The target was the sporulation transcriptional regulator SpoIIID from Clostridia.

Target sequence: MYAYIEERVLSLAEYIIEHESTVRAAAREFGISKSTVHQDMQTRLRQLDPMLAKEVRAILNKNKEERHIRGGMATYRKYKGEDHI

Starting minibinder: NRYLRRAAENLRKIEEGARALPREIGGVIRKAERKLAEGDKSDEEEIQIIEAAALLIKIYIRKFQVSAGANLRKIRENLRLAQ

In silico complex, binder last:
């Protein structure tokens, strides 16, 4: 893995952890596609540091769950999940 | 010799990263300490603050390792070219 890719992967992980960011917000911040963020966080980060990858995945999954909860009435919880994390 | 000057520049970049690391880590710790000092957190929330700080410190250490490794490889190549 090239050093500039490793540096991008670690900077994305930093951003997601610090801001509790979604994949969409991180992609916008870094000027890259959501697909690139997914690949960086799922495949490339796991190659660098499997435990760090697990922690970042937990943050992204938590944000997805919270979006589903907020998307409905308090009692019925109408929600629309996006597959993008 | 230009390659020797480039290798020396690579060394300086390693030093720059090494000098920056305590400041970066200190910033993370101070931010976490400010959040904890607010005193309005559950135990679970405090655990999350400390865990996030630890993860950020790990990232800064790893970023230094990646950057220093790249500069060390450039030093090896620049020394090869200087011959």

Every structure and binding effect described here was predicted by computation, not measured.

## Variant 1: I59L

I59L replaced the binder's Ile59, in helix 2, which lay against the target's Leu10, Ala13, Glu14 and Leu52. With this substitution, predicted affinity fell. The variant could not be placed reliably on the target. Leucine is the same size as isoleucine but branches further out, so side-chain shape probably mattered here.

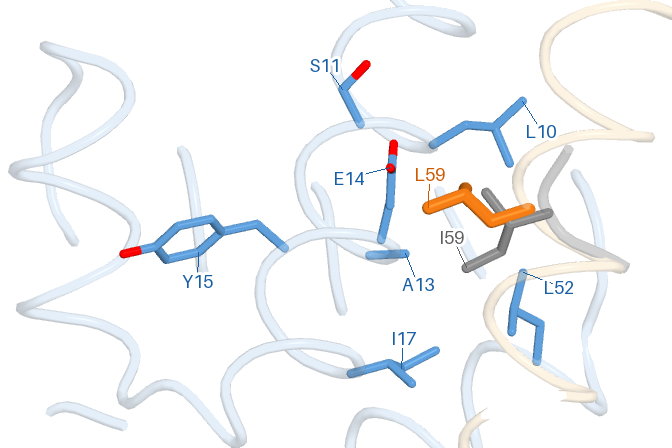
I59L laid onto the parent's pose, with the old side chain gray, the new one orange and target residues, including Leu10, Ala13, Glu14 and Leu52, blue. Dashes in these pictures mark polar contacts in a single prediction; the text goes by what most predictions agree on, which may be fewer bonds.

## Variant 2: K58E and A70I

K58E reversed the charge of the binder's Lys58, which formed a salt bridge with target Asp49, while A70I enlarged an alanine that grazed target Ala3. The modelled complex formed far less readily, and no dependable pose emerged. Repulsion between the new glutamate and Asp49 was a plausible cause, but neither substitution was tested alone.

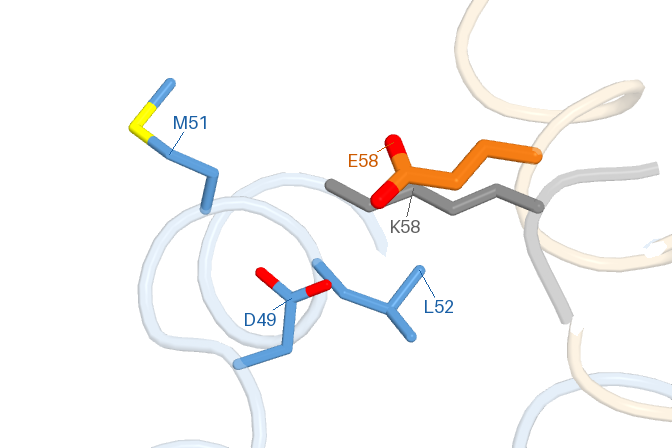
K58E beside target Asp49, Met51 and Leu52.

## Variant 3: L55M

The binder's Leu55 rested on the target's Ile17 and Glu55. According to the prediction, L55M made the binder much worse at holding the target. Its binding geometry was uncertain, but the slender, flexible methionine may have covered this patch less firmly than leucine.

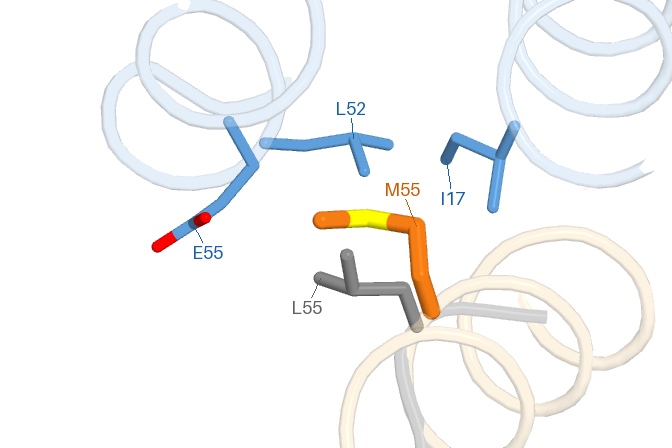
L55M laid onto the parent's pose, with target Ile17, Leu52 and Glu55.

## Variant 4: A52K

A52K lengthened the binder's Ala52, a helix 2 residue that only just reached target Ile17. Computed affinity climbed, and this variant became the parent. Lys52 lay along the target's Ile17 and Glu18 and hydrogen-bonded to the Glu18 backbone. Lysine probably suited the site because its carbon chain could cover a nonpolar surface while its amino tip found a polar partner.

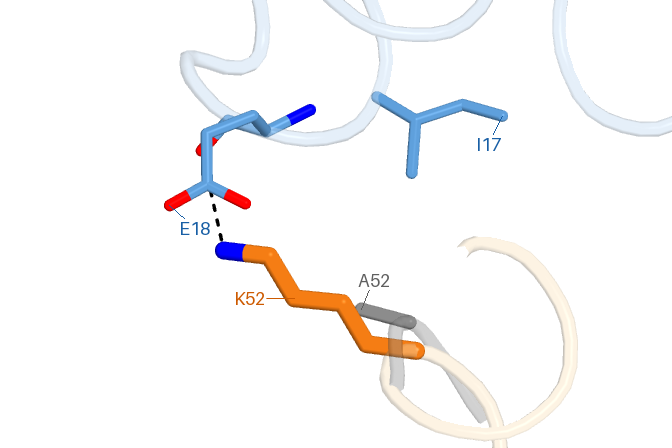
A52K beside target Ile17 and Glu18.

## Variant 5: V66I

Further along helix 2, the binder's Val66 sat against the target's Ala3 and Glu6. Upon V66I, the complex was predicted to form much less readily. No reliable pose showed why, although such sensitivity to one extra carbon suggested a tight fit against the target helix.

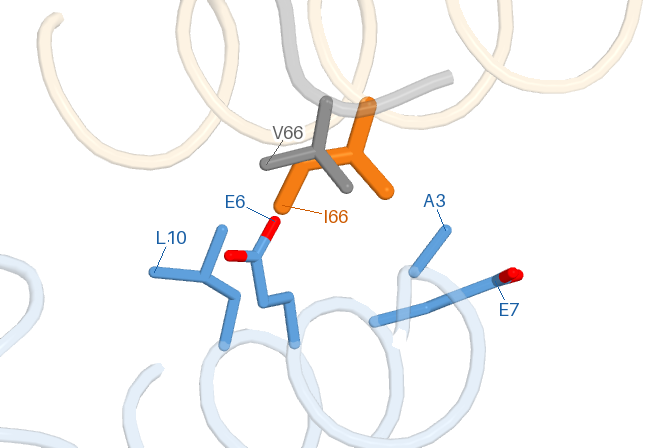
V66I with target Ala3, Glu6, Glu7 and Leu10.

## Variant 6: K63G and A70M

K63G removed a binder side chain that touched the target's Leu10, hydrogen-bonded to its Ser11 and formed a salt bridge with its Glu14. Alongside it, A70M replaced the alanine near target Ala3. The pair left the binder far worse at holding the target in the prediction, with no well-defined placement. Lost contacts, a helix loosened by glycine or crowding by methionine could each have contributed.

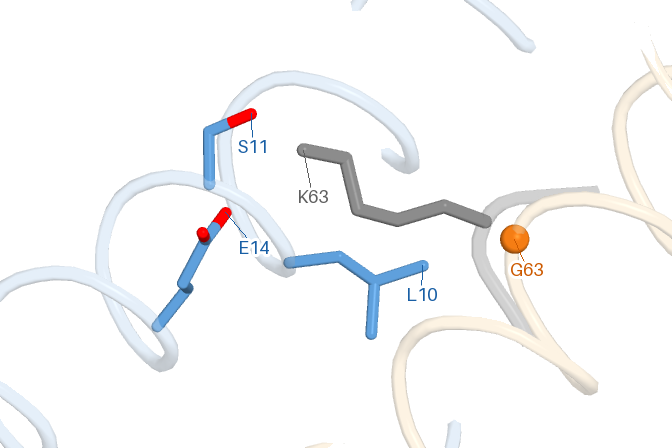
K63G laid onto the parent's pose, with target Leu10, Ser11 and Glu14.

## Variant 7: K52R

K52R kept the positive charge of the binder's Lys52, which contacted target Ile17 and Glu18. Predicted affinity dropped sharply, and the variant's contacts could not be assigned with confidence. Charge alone was apparently not enough, and arginine's broad, flat tip may have fitted poorly where lysine met the target backbone.

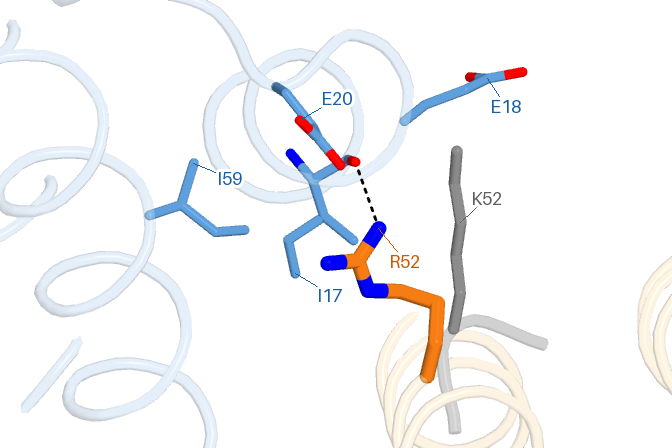
K52R near target Ile17, Glu18 and Glu20.

## Variant 8: R62F and K63E

R62F replaced the binder's Arg62, which leaned on target Leu10 and hydrogen-bonded to the backbone of target Leu48. K63E reversed the charge of its neighbour, which contacted target Leu10, Ser11 and Glu14. The computed complex formed far less readily and had no trustworthy pose. A glutamate facing target Glu14 was probably repulsive, though its effect could not be separated from that of the phenylalanine.

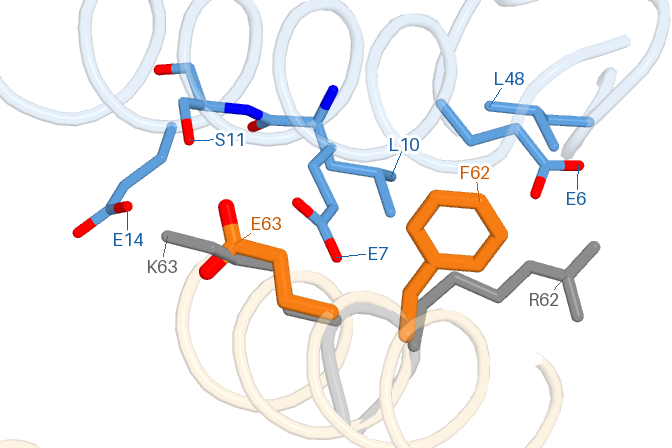
R62F and K63E laid onto the parent's pose, near target Leu10, Ser11, Glu14 and Leu48.

## Variant 9: K52Y

K52Y put an aromatic ring where the binder's Lys52 met target Ile17 and Glu18. The prediction was a much poorer hold on the target, with the binding mode unresolved. Tyrosine, like arginine, ends in a wide, rigid group, so the site seemed to prefer something slimmer.

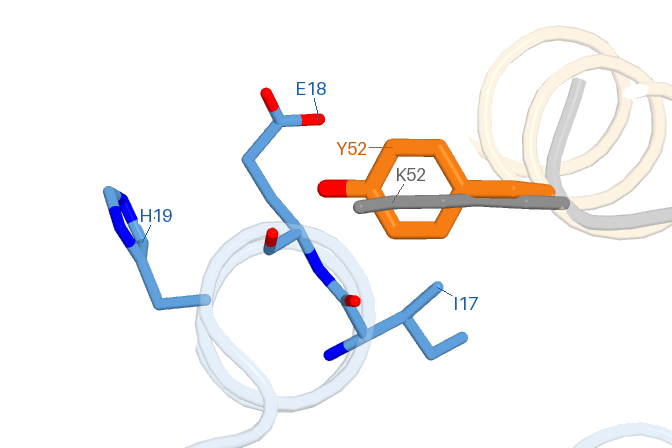
K52Y laid onto the parent's pose, with target Ile17, Glu18 and His19.

## Variant 10: V66K

V66K placed a long, charged side chain where the binder's Val66 met target Ala3 and Glu6. Modelled affinity fell steeply. Lys66 touched target Leu48 instead, and the binder's Arg62 lost its hydrogen bond to that residue's backbone. Together with V66I, this suggested that the original niche had room only for a compact residue.

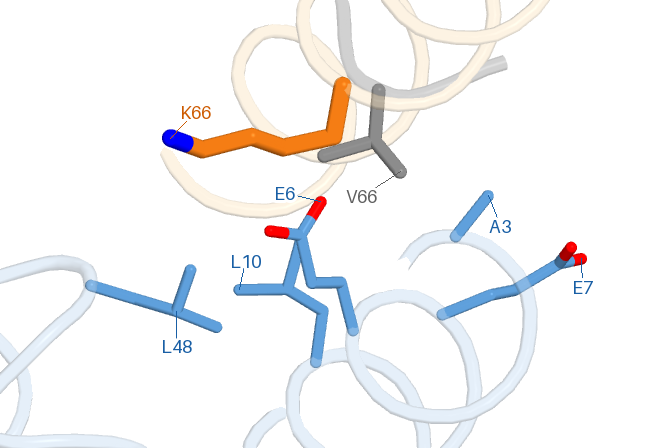
V66K near target Ala3, Glu6 and Leu48.

## Variant 11: Y60K and S67A

Y60K replaced the binder's Tyr60, which lay against target Glu14 and hydrogen-bonded to it, and S67A trimmed a serine that brushed target Glu7. Upon these substitutions, the predicted complex formed more readily, and both passed into the new parent. Lys60 formed a salt bridge with Glu14, while Ala67 remained in marginal contact with Glu7. Charge pairing on this acidic face may have helped, as may alanine's preference for helices, but neither change was isolated.

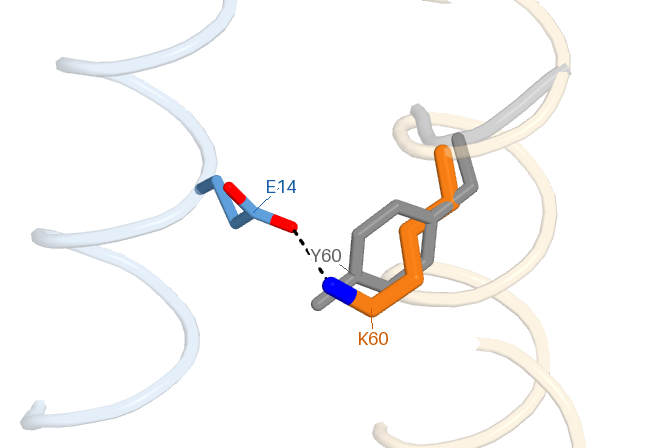
Y60K beside target Glu14.

## Variant 12: K63Y

The binder's Lys63 engaged target Leu10, Ser11 and Glu14. According to the prediction, K63Y made the binder about as good at holding the target as the parent, which was kept. Tyr63 gave up the hydrogen bond and salt bridge and lay against target Glu7 and Leu10, so packing by the ring probably offset the lost polar contacts.

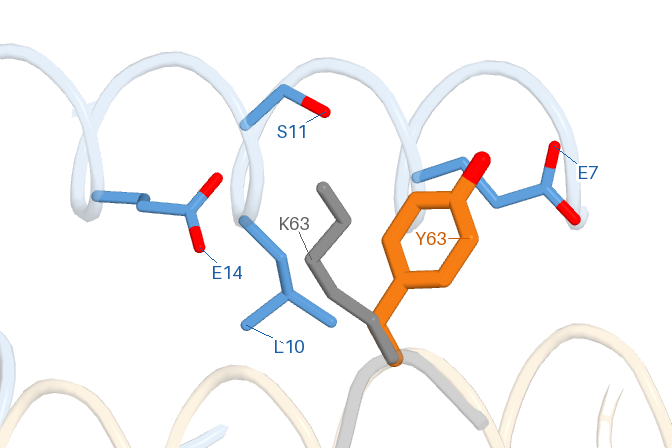
K63Y with target Glu7, Leu10, Ser11 and Glu14.

## Variant 13: R62I

In this parent, the binder's Arg62 formed a salt bridge with target Asp49 besides contacting target Leu10 and Leu48. With R62I, predicted affinity was essentially preserved, and the parent stayed. Ile62 nestled against Leu10 and Asp49. Elsewhere, the binder's Lys52 gained a salt bridge with target Glu20, and its Lys58 reached target Met51. These contacts seemed to compensate for losing arginine's polar bonds.

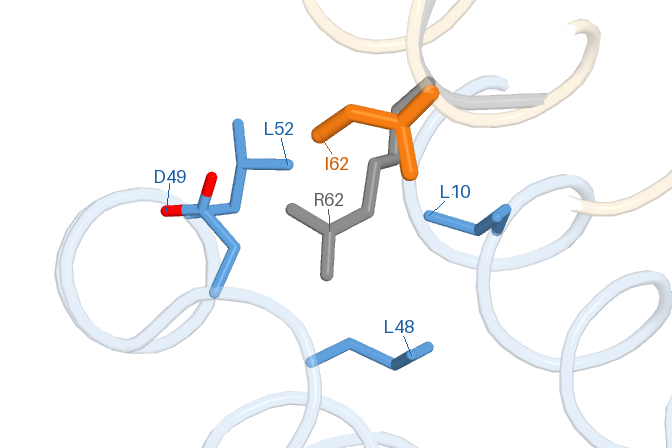
R62I with target Leu10, Leu48, Asp49 and Leu52.

## Variant 14: K58P and A70I

K58P replaced the binder lysine paired with target Asp49, and A70I enlarged the alanine beside target Ala3. The modelled complex formed much less readily. Pro58 made no lasting target contact, and Ile70 settled on Ala3 while the binder's Val66 lost touch with it. The binder's Lys52 gained a salt bridge with target Glu20. Proline may have strained helix 2 as well as removing a charge pair, but A70I, shared with variant 2, could also have been responsible.

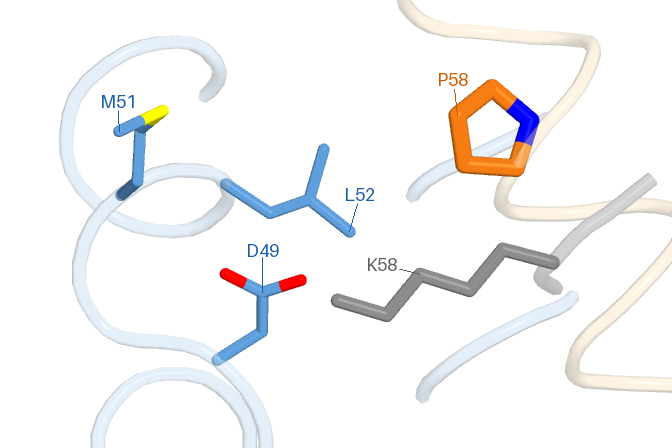
K58P beside target Asp49, Met51 and Leu52.

## Variant 15: R62Y

R62Y put a ring in place of the binder arginine that contacted target Leu10, Leu48 and Asp49. The binder's predicted hold was little changed, so the parent was retained. Tyr62 lay against Leu10 and Leu48 and kept the hydrogen bond to the Leu48 backbone. The added packing may have balanced the missing salt bridge.

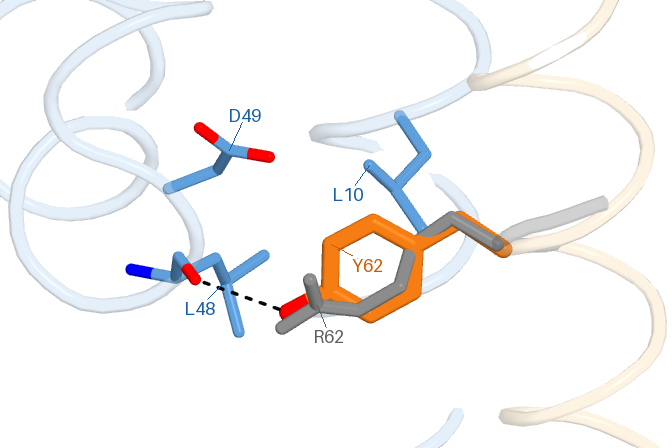
R62Y with target Leu10, Leu48 and Asp49.

## Variant 16: L55F

L55F enlarged the binder's Leu55, which in this parent touched target Ile17, Leu52 and Glu55. Computed affinity held roughly steady, and the substitution was not carried forward. Phe55 met the same residues. The contrast with methionine in an earlier parent suggested that this patch suited broad, less flexible hydrophobic side chains.

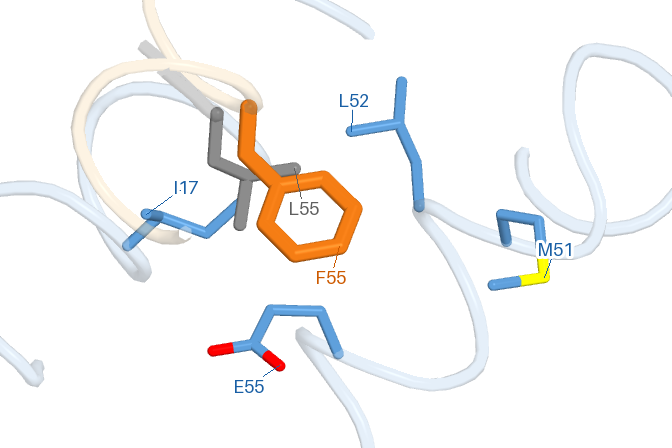
L55F with target Ile17, Met51, Leu52 and Glu55.

## Variant 17: R62M

R62M exchanged the binder arginine spanning target Leu10, Leu48 and Asp49 for a flexible, uncharged residue. The complex was predicted to form more readily, and this variant became the parent. Met62 lacked the polar bonds but lay against the target's Leu10, Asp49 and Leu52. Reaching the nonpolar Leu52, which arginine, isoleucine and tyrosine had not done, probably explained the gain.

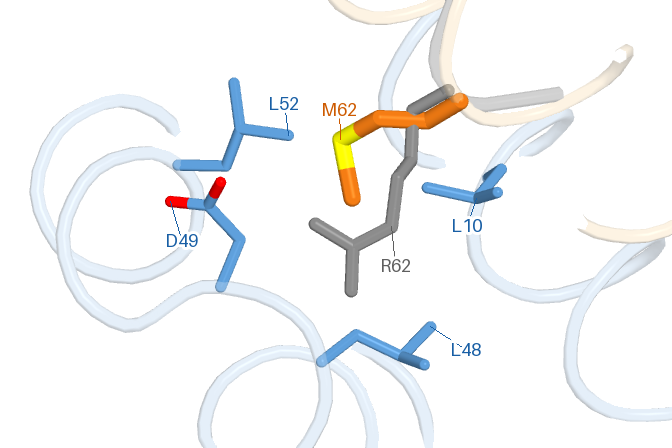
R62M with target Leu10, Leu48, Asp49 and Leu52.

## Variant 18: M62K

M62K restored a positive charge where the binder's Met62 touched target Leu10, Asp49 and Leu52. According to the prediction, it made the binder worse at holding the target, so methionine stayed. Lys62 still touched Leu10 and Asp49 and formed a salt bridge with the latter, but it lost Leu52. The binder's Lys63 added packing against target Ser11. Hydrophobic contact seemed to be worth more at position 62 than a charge pair.

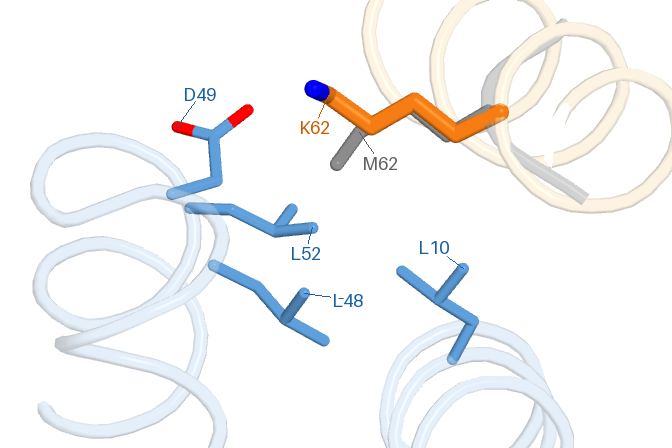
M62K with target Leu10, Leu48, Asp49 and Leu52.

## The best design and what the predictions favor

Variant 17, carrying A52K, Y60K, R62M and S67A, ranked highest. It had a confidently modelled interface and was predicted to bind far better than the starting design.

Final sequence: NRYLRRAAENLRKIEEGARALPREIGGVIRKAERKLAEGDKSDEEEIQIIEKAALLIKIKIMKFQVAAGANLRKIRENLRLAQ

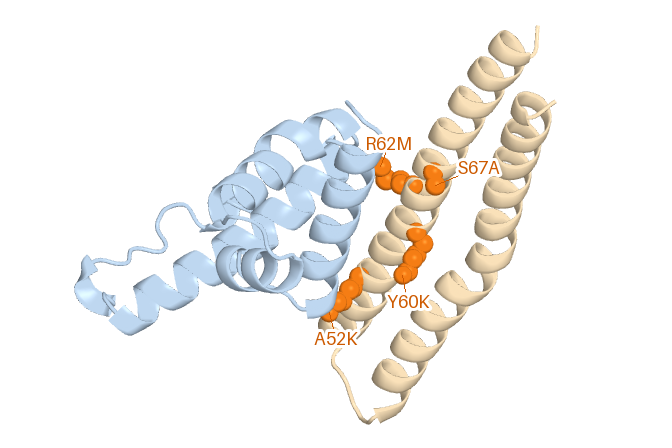
The whole final complex, with the target pale blue, the binder pale orange and the side chains that differ from the start as orange spheres.

The predictions favor a binder helix that lays nonpolar side chains over the target's Leu10, Ile17 and Leu52 and surrounds them with positive charge. On the binder, that means isoleucine at 59 rather than leucine, methionine at 62, and leucine or phenylalanine at 55 rather than methionine. Position 66, facing target Ala3 and Glu6, favors compact valine over isoleucine or lysine.

Around this core, the binder's Lys52 reaches the target's Glu18 backbone, and neither arginine nor tyrosine stands in for it. Other binder lysines pair with target acids: Lys31 of helix 1 with Glu18, Lys58 with Asp49, Lys60 with Glu14, and Lys63 with Glu7 and Glu14. Their individual worth is less certain, since position 31 was never varied, 58 and 60 changed only alongside other positions, and 63 accepted tyrosine. With the caution that they were tested only in pairs, the predictions also argue against glutamate or proline at 58, glutamate or glycine at 63, and added bulk at 70.